User: The target is the bacterial protein desulfoferrodoxin: MVFYRCNKCGNFITFLEAKTACTPTCCGEPMTELTANTTDAAQEKHVPDVKIDGNKVTVKVGSVEHPMLEEHHISFIVLETTQGYQKKDLTVGAAPCAEFMLTEGEKPIAAYEYCNLHGLWKKDL

The starting design is a 67-residue minibinder: ILTKIQQGMIAQIAELQIILRKKQRKLASGKVTGKERRKLRRQIRDIKAQIARITGKLLKSLAETAA

Folding the sequences together gives this model.
């Protein structure tokens, strides 16, 4: 999956179809493509910790629990699968965790999370 | 001897404890009232819960490493 963010308004997008050569614009300027696992921050707090139990996928951020403060938190978790993706919003003050259910024949591919200070992080599955 | 993950949990608890103490002093100062006081109390409660979760996981991990 490919993610873009507007540095001015904070719009956050992904493509429903395969990415083309065009770069999306927002607020009069090109959006920033987010590259996973590239910021200088603690990997143990940011790389998603994924547990698969049958058709249930539990994603925690991370092996060491990330803060969930207004100024520093995980905004959402995305689970990419062979059949699409699921996105779950996280709430400030709650645990940085989400659960996902897979359907028959659906396999998990990657988990993504976004930290408002430290960017996009992923775990390939 | 502590694992990297255990060291990370200890560091996270310490960071959250610093933030918690700052918010508790702000509440005790009497300078925050009304809606902002209720919000501050909720933030304090949520940080305490996060510290408790990480502390519980740390203690369980330490017991497993000692075994």
């Amino acid at each position: 999956m490919v993610f873009y963010r507007c540095n001015k308004c904070g719009n956050f997008i992904t493509f429903l179809e395969a990415k083309t050569a065009c770069t999306p614009t927002c607020c009069g300027e090109p959006m920033t493509e987010l590259t996973a696992n590239t910021t200088d921050a603690a990997q143990e707090k940011h790389v998603p910790d994924v547990k698969i139990d049958g058709n249930k996928v539990t994603v925690k951020v991370g092996s060491v629990e990330h803060p969930m403060l207004e100024e520093h938190h995980i905004s959402f978790i995305v689970l990419e699968t062979t059949q699409g993706y699921q996105k779950k919003d996280l709430t400030v003050g709650a645990a940085p965790c989400a659960e996902f259910m897979l359907t028959e024949g659906e396999k998990p591919i990657a988990a993504y999370e976004y930290c408002n200070l430290h960017g996009l992080w992923k775990k390939d599955l | 001897i502590l694992t990297k993950i255990q060291q990370g949990m200890i560091a996270q608890i310490a960071e959250l404890q610093i933030i918690l103490r700052k918010k508790q002093r702000k509440l005790a100062s009497g300078k925050v009232t009304g809606k902002e006081r209720r919000k501050l109390r909720r933030q304090i409660r949520d940080i305490k819960a996060q510290i408790a979760r990480i502390t519980g996981k740390l203690l369980k991990s330490l017991a497993e490493t000692a075994a």

How does it sit?

Expert: Two binder helices lie across mostly loop residues of the target. On the first, Ile5, Met9 and Gln12 rest against the target's Val64, and Glu15 pairs with its Lys45. On the second, Gln50, Arg53 and Ile54 gather around the target's Glu65, Ile47 meets its Leu69, and Lys57 hydrogen-bonds to the backbone of its Ser63. All structures and effects here are computed, and none has been confirmed by experiment.

User: Round 1 is Lys39Arg, on the binder's second helix. What happens?

Expert: Lys39 forms a salt bridge with the target's Glu70. The modelled interaction is about as strong after the edit, so the starting design remains the incumbent. Arginine makes the same bridge, as expected of another long, positive side chain.

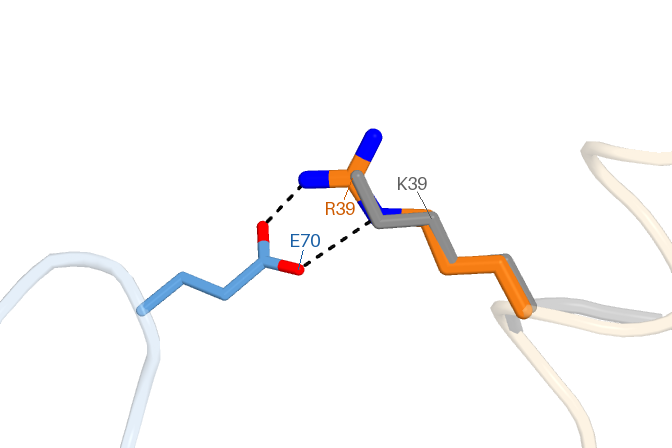
Lys39Arg beside the target's Glu70, with the old side chain gray, the new one orange and target residues blue. The close-ups each come from a single predicted structure, whose polar contacts are dashed; the text follows the consensus of the predictions, so the two can differ.

User: What about Gln12Asn with Lys39Pro in round 2?

Expert: Besides Lys39's bridge, this involves Gln12, which touches the target's Val64 and Pro67 and hydrogen-bonds to its Glu65 backbone. The pair is disfavored by the calculation, and the binder has no reliable placement. Asparagine may be too short, or proline may disturb the helix; the effects can't be separated.

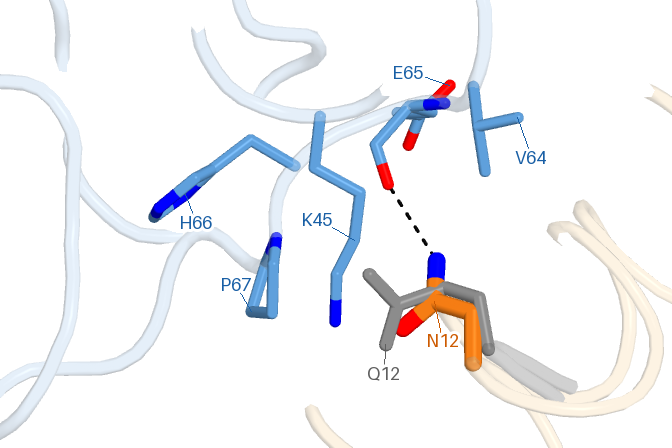
Gln12Asn near the target's Val64, Glu65 and Pro67.

User: Round 3 combines Gln12Met and Ala49Pro.

Expert: Gln12 has the contacts just described, while Ala49, on the second helix, has no consistent partner. Predicted affinity increases, and this becomes the incumbent. Met12 lies against the target's Lys45 and Pro67, and Pro49 makes no lasting contact. Elsewhere, the binder's Lys23 gains a salt bridge to the target's Glu71, and Gln50 now engages the target's Met68. The binder seems to settle differently, though this round can't say which edit is responsible.

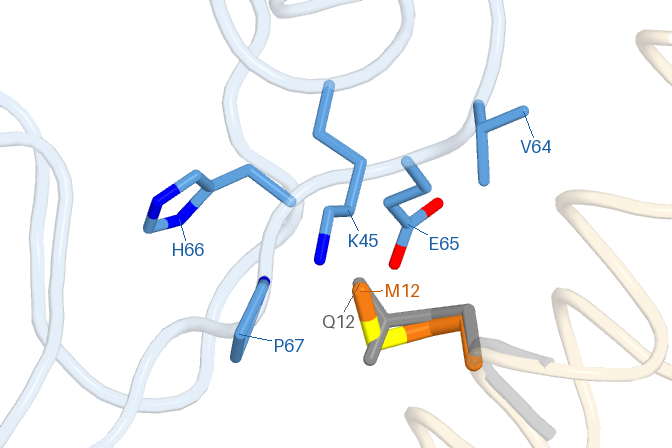
Gln12Met near the target's Lys45, Val64 and Pro67.

User: How do Lys39Gly and Gln50Arg fare in round 4?

Expert: Lys39 still bridges to the target's Glu70, and Gln50 nestles against its Met68, hydrogen-bonding to the backbone. The modelled interaction gets much weaker, and no dependable pose emerges. Arginine may not fit where glutamine does, but glycine also removes a charge and could loosen the helix.

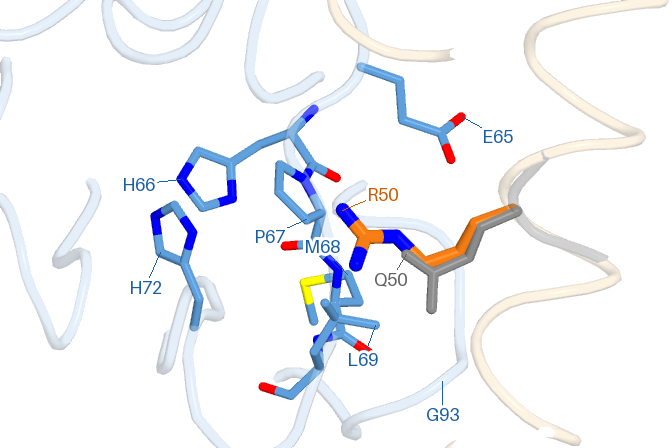
Gln50Arg superimposed on the earlier pose, near the target's Glu65, Met68 and Leu69.

User: And round 5, Leu16Lys with Lys23Ala?

Expert: Both are on the first helix, where Leu16 grazes the target's Pro67 and Leu69, and Lys23 pairs with its Glu71. By the model, this variant is far less likely to bind, and its position is uncertain. A charge beside a nonpolar patch and a lost salt bridge could each contribute.

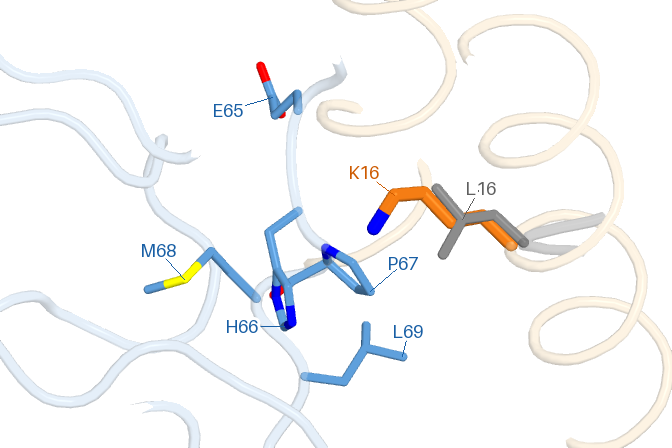
Leu16Lys superimposed on the earlier pose, near the target's Pro67 and Leu69.

User: Round 6 is Met12Gln. What does that do?

Expert: Met12 leans on the target's Lys45 and Pro67. The edit is favored by the calculation and is carried forward. Gln12 keeps the Pro67 contact and hydrogen-bonds to Lys45, which methionine is poorly equipped to do.

The new incumbent differs from the start only by Ala49Pro, so that edit is itself a predicted gain. Contacts don't explain it directly; proline may alter the helix's shape and how it meets the target.

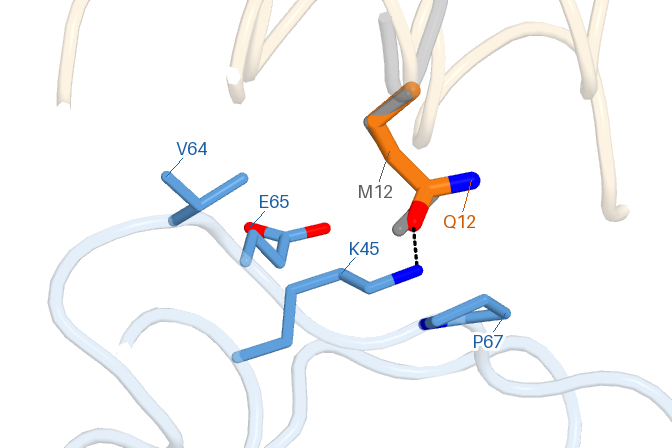
Met12Gln beside the target's Lys45 and Pro67.

User: Round 7 brings Ile5Trp and Gln50Trp.

Expert: Ile5 sits against the target's Val64, and Gln50 holds its Met68. Predicted affinity decreases sharply, with no trustworthy pose. Either large ring might crowd the interface, and tryptophan at 50 is unlikely to reproduce glutamine's backbone hydrogen bond.

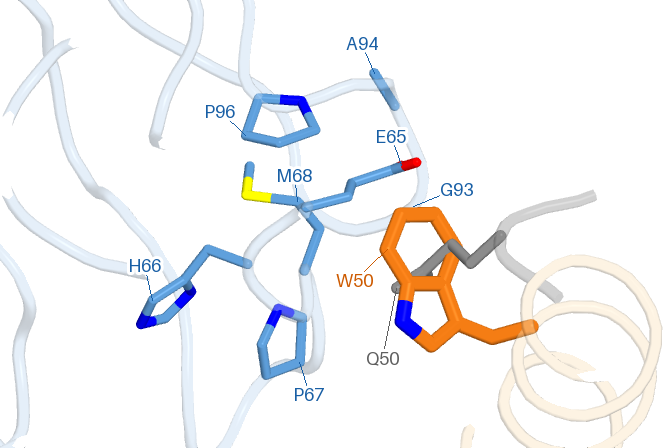
Gln50Trp near the target's Glu65, Met68 and Gly93.

User: What about Gln50Glu alone, in round 8?

Expert: Gln50 again starts with its hydrogen bond to the target's Met68 backbone. The variant is far inferior by the score, and the model can't place it with confidence. Glutamate has nearly the same shape, but cannot donate a hydrogen bond and brings negative charge near the target's Glu65. That suggests the neutral amide itself matters here.

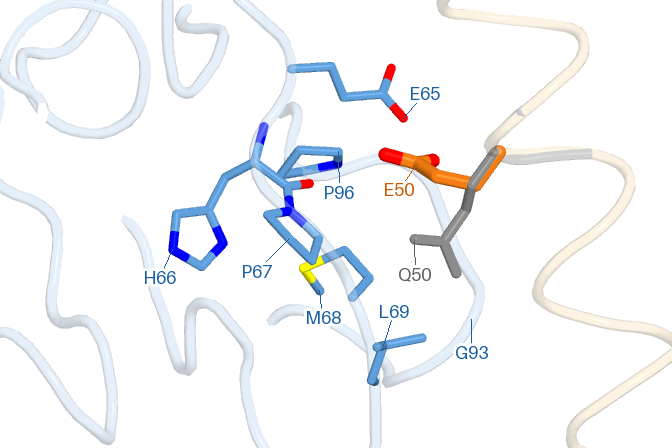
Gln50Glu superimposed on the earlier pose, near the target's Glu65 and Met68.

User: Round 9 tries Gln12Tyr.

Expert: Gln12 hydrogen-bonds to the target's Lys45 and touches its Pro67. The calculation strongly disfavors the edit. Tyr12 spreads across Lys45 and the stretch from Val64 to Pro67, while the binder's Glu15 reaches the target's His72 and Leu16 presses on Pro67 and Leu69. However, the Lys45 hydrogen bond goes, Arg53 leaves the target's Ala95, and Ile54 leaves its Glu65. The ring probably wins local contact at the cost of displacing the second helix.

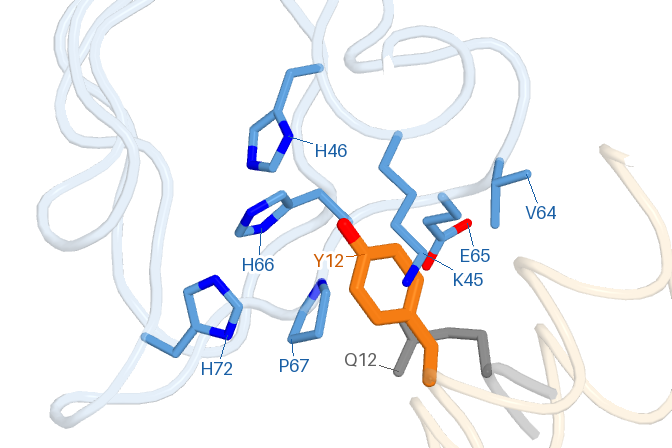
Gln12Tyr among the target's Lys45, Val64, Glu65, His66 and Pro67.

User: What comes of Lys39Arg with Lys57Asp in round 10?

Expert: Lys39 pairs with the target's Glu70, while Lys57, further along the second helix, has no steady partner in the incumbent. The modelled interaction gets stronger, and both edits are kept. Arg39 preserves the bridge, Asp57 forms a new one with the target's Lys60, and the binder's Arg53 now rests against Glu65. Since Lys39Arg alone made no difference earlier, Asp57 is the likelier cause. Pairing with Lys60 apparently outweighs its closeness to the negative Glu65.

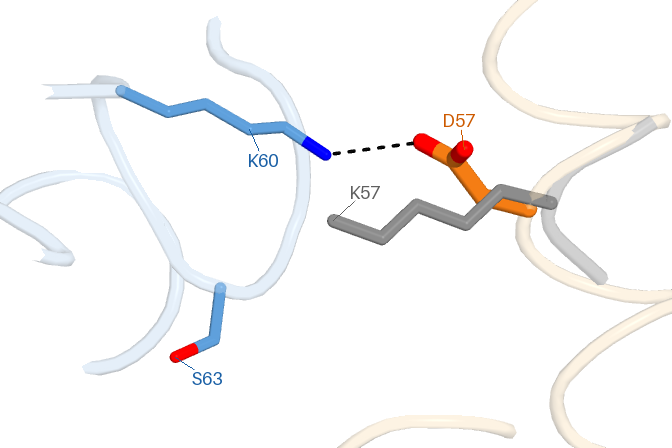
Lys57Asp beside the target's Lys60 and Ser63.

User: Round 11 pairs Glu15Lys with Asp46Ala.

Expert: Glu15, on the first helix, only brushes the target's Lys45, and Asp46, on the second, lies against its Gly93. Predicted affinity decreases steeply. Lys15 puts positive charge near Lys45, and Ala46 hardly reaches Gly93. The binder's Gln12 trades its Lys45 hydrogen bond for one to the Glu65 backbone, and Lys23 regains its bridge to Glu71. Repulsion and lost packing are both plausible causes.

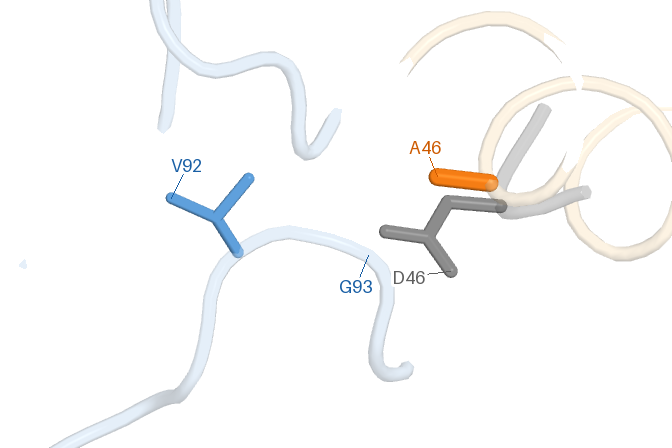
Asp46Ala beside the target's Val92 and Gly93.

User: And Ile1Ala with Arg39Lys in round 12?

Expert: Ile1, at the binder's tip, has no regular contact, and Arg39 bridges to the target's Glu70. The two designs are about level by the score, so the incumbent stays. Ala1 is also free of the target, Lys39 keeps the bridge, and the binder's Ile5 slips off Val64. Lysine and arginine again look interchangeable here.

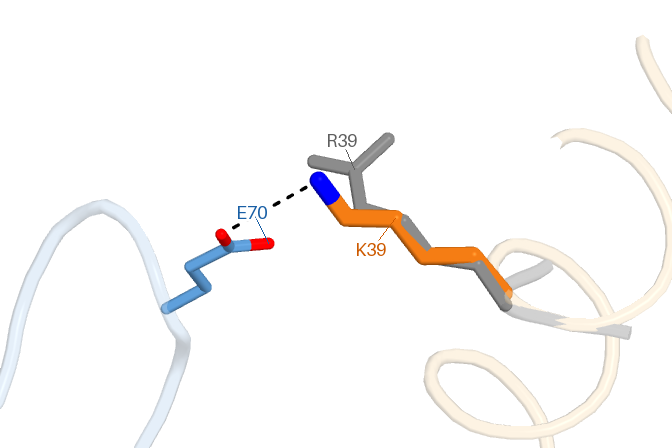
Arg39Lys beside the target's Glu70.

User: Round 13 is Gln50Arg with Ile54Arg.

Expert: Gln50 grips the target's Met68, and Ile54, a helical turn away, lies against its Glu65. The model rates this variant much less likely to bind and finds no convincing pose. Arginines might seem suited to a nearby glutamate, but these replace both an amide and a compact nonpolar contact. Losing Gln50 could be enough, so Ile54's share is unclear.

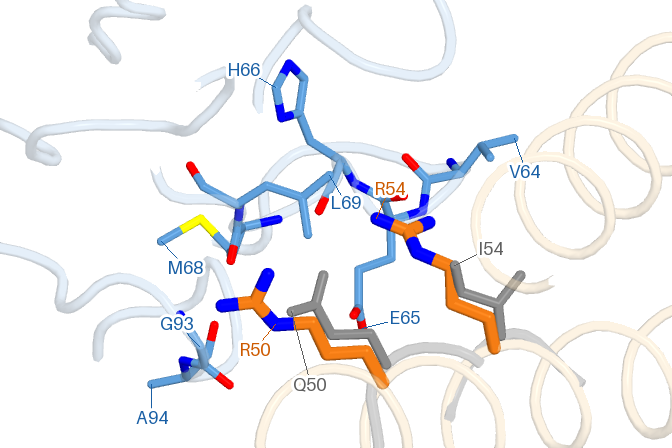
Gln50Arg and Ile54Arg superimposed on the earlier pose, near the target's Val64, Glu65 and Met68.

User: How about Ile47Val and Gln50Met in round 14?

Expert: Ile47 contacts the target's Leu69, next to Gln50's partner Met68. The pair is heavily disfavored by the calculation, and the binding arrangement is unresolved. Methionine approximates glutamine's size but lacks its amide, which fits the other edits at 50. The shorter valine may also loosen the Leu69 contact.

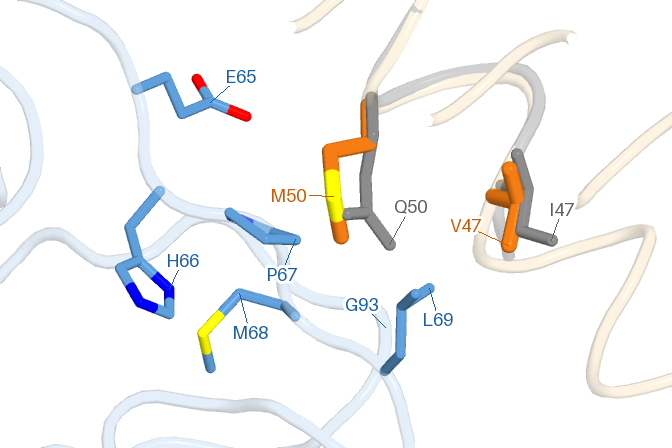
Gln50Met and Ile47Val superimposed on the earlier pose, near the target's Met68 and Leu69.

User: Round 15 is Leu16Phe by itself.

Expert: In the incumbent, Leu16 rests on the target's Leu69. The modelled interaction gets far weaker. Phe16 touches both Pro67 and Leu69, so the contacts don't account for the drop. Perhaps the rigid ring fits this patch less comfortably than leucine.

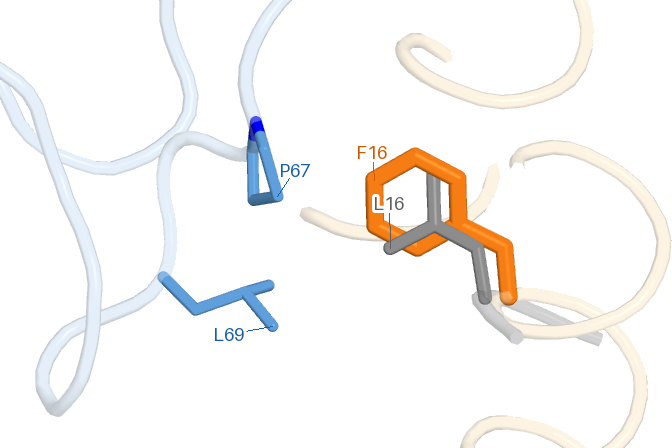
Leu16Phe beside the target's Pro67 and Leu69.

User: What do Glu15Trp and Asp46Pro do in round 16?

Expert: Glu15 skims the target's Lys45, and Asp46 meets its Gly93. The result is far inferior by the score. Trp15 lands on Pro67 and Leu69, and Pro46 still touches Gly93. The binder's Gln12 picks up Val64 and the Glu65 backbone, while Gln50 loses its packing against Met68 and hydrogen-bonds to Glu65. This resembles the starting arrangement, so either edit may be undoing a useful shift.

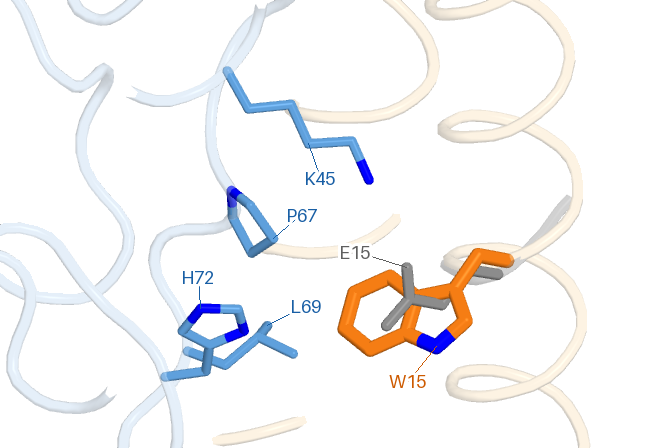
Glu15Trp near the target's Lys45, Pro67 and Leu69.

User: Round 17 combines Arg39Glu and Gln43Pro.

Expert: Both old residues engage the target's Glu70, Arg39 by a salt bridge and Gln43 by a hydrogen bond. Predicted affinity is essentially unchanged, and the incumbent stands. Neither new residue keeps a stable contact, and the binder's Ile5 comes off Val64. The Glu70 contacts therefore seem to contribute little, perhaps because water competes for them.

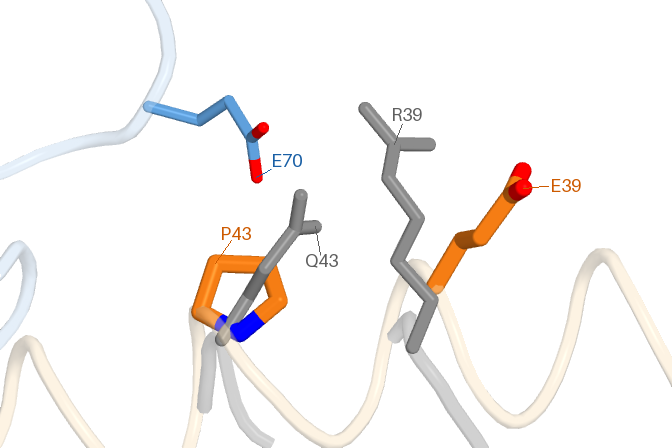
Arg39Glu and Gln43Pro near the target's Glu70.

User: Which design comes out best overall?

Expert: The incumbent from round 10, which carries Lys39Arg, Ala49Pro and Lys57Asp. It is far superior to the start by the score, and its interface is predicted with confidence.

Its sequence is: ILTKIQQGMIAQIAELQIILRKKQRKLASGKVTGKERRRLRRQIRDIKPQIARITGDLLKSLAETAA

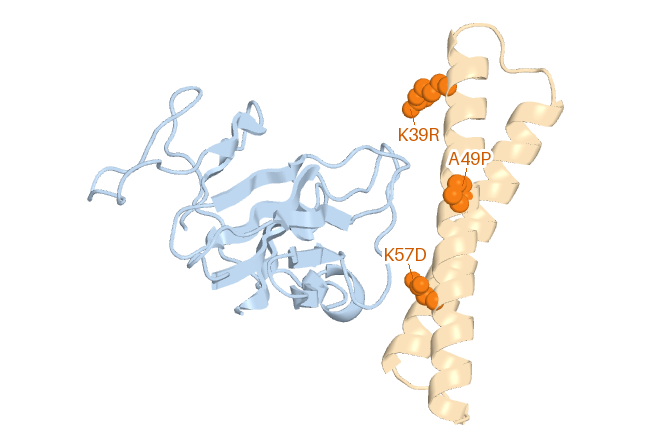
The final complex, with the target pale blue, the binder pale orange and side chains that differ from the start as orange spheres.

User: So what does this target want from a binder?

Expert: The predictions favor glutamine at binder position 50, against the target's Met68 backbone, and at 12, between its Lys45 and Pro67. They also favor proline at 49, probably for shape, and aspartate at 57, facing the target's Lys60.

Leucine suits position 16, beside the target's Leu69. The best design also keeps Ile47 on Leu69, Met9 on Val64, Asp46 on Gly93, and Arg53 and Ile54 on Glu65, though none of these is tested alone. Position 1, the contacts with Glu70, and Ile5's contact with Val64 appear more forgiving.

The calculations argue against replacing Gln50, against aromatic rings at 12 or 16, and, less certainly, against positive charge or bulk at 15. On this surface, they favor well-placed polar groups and moderately sized side chains over larger ones that simply touch more of the target.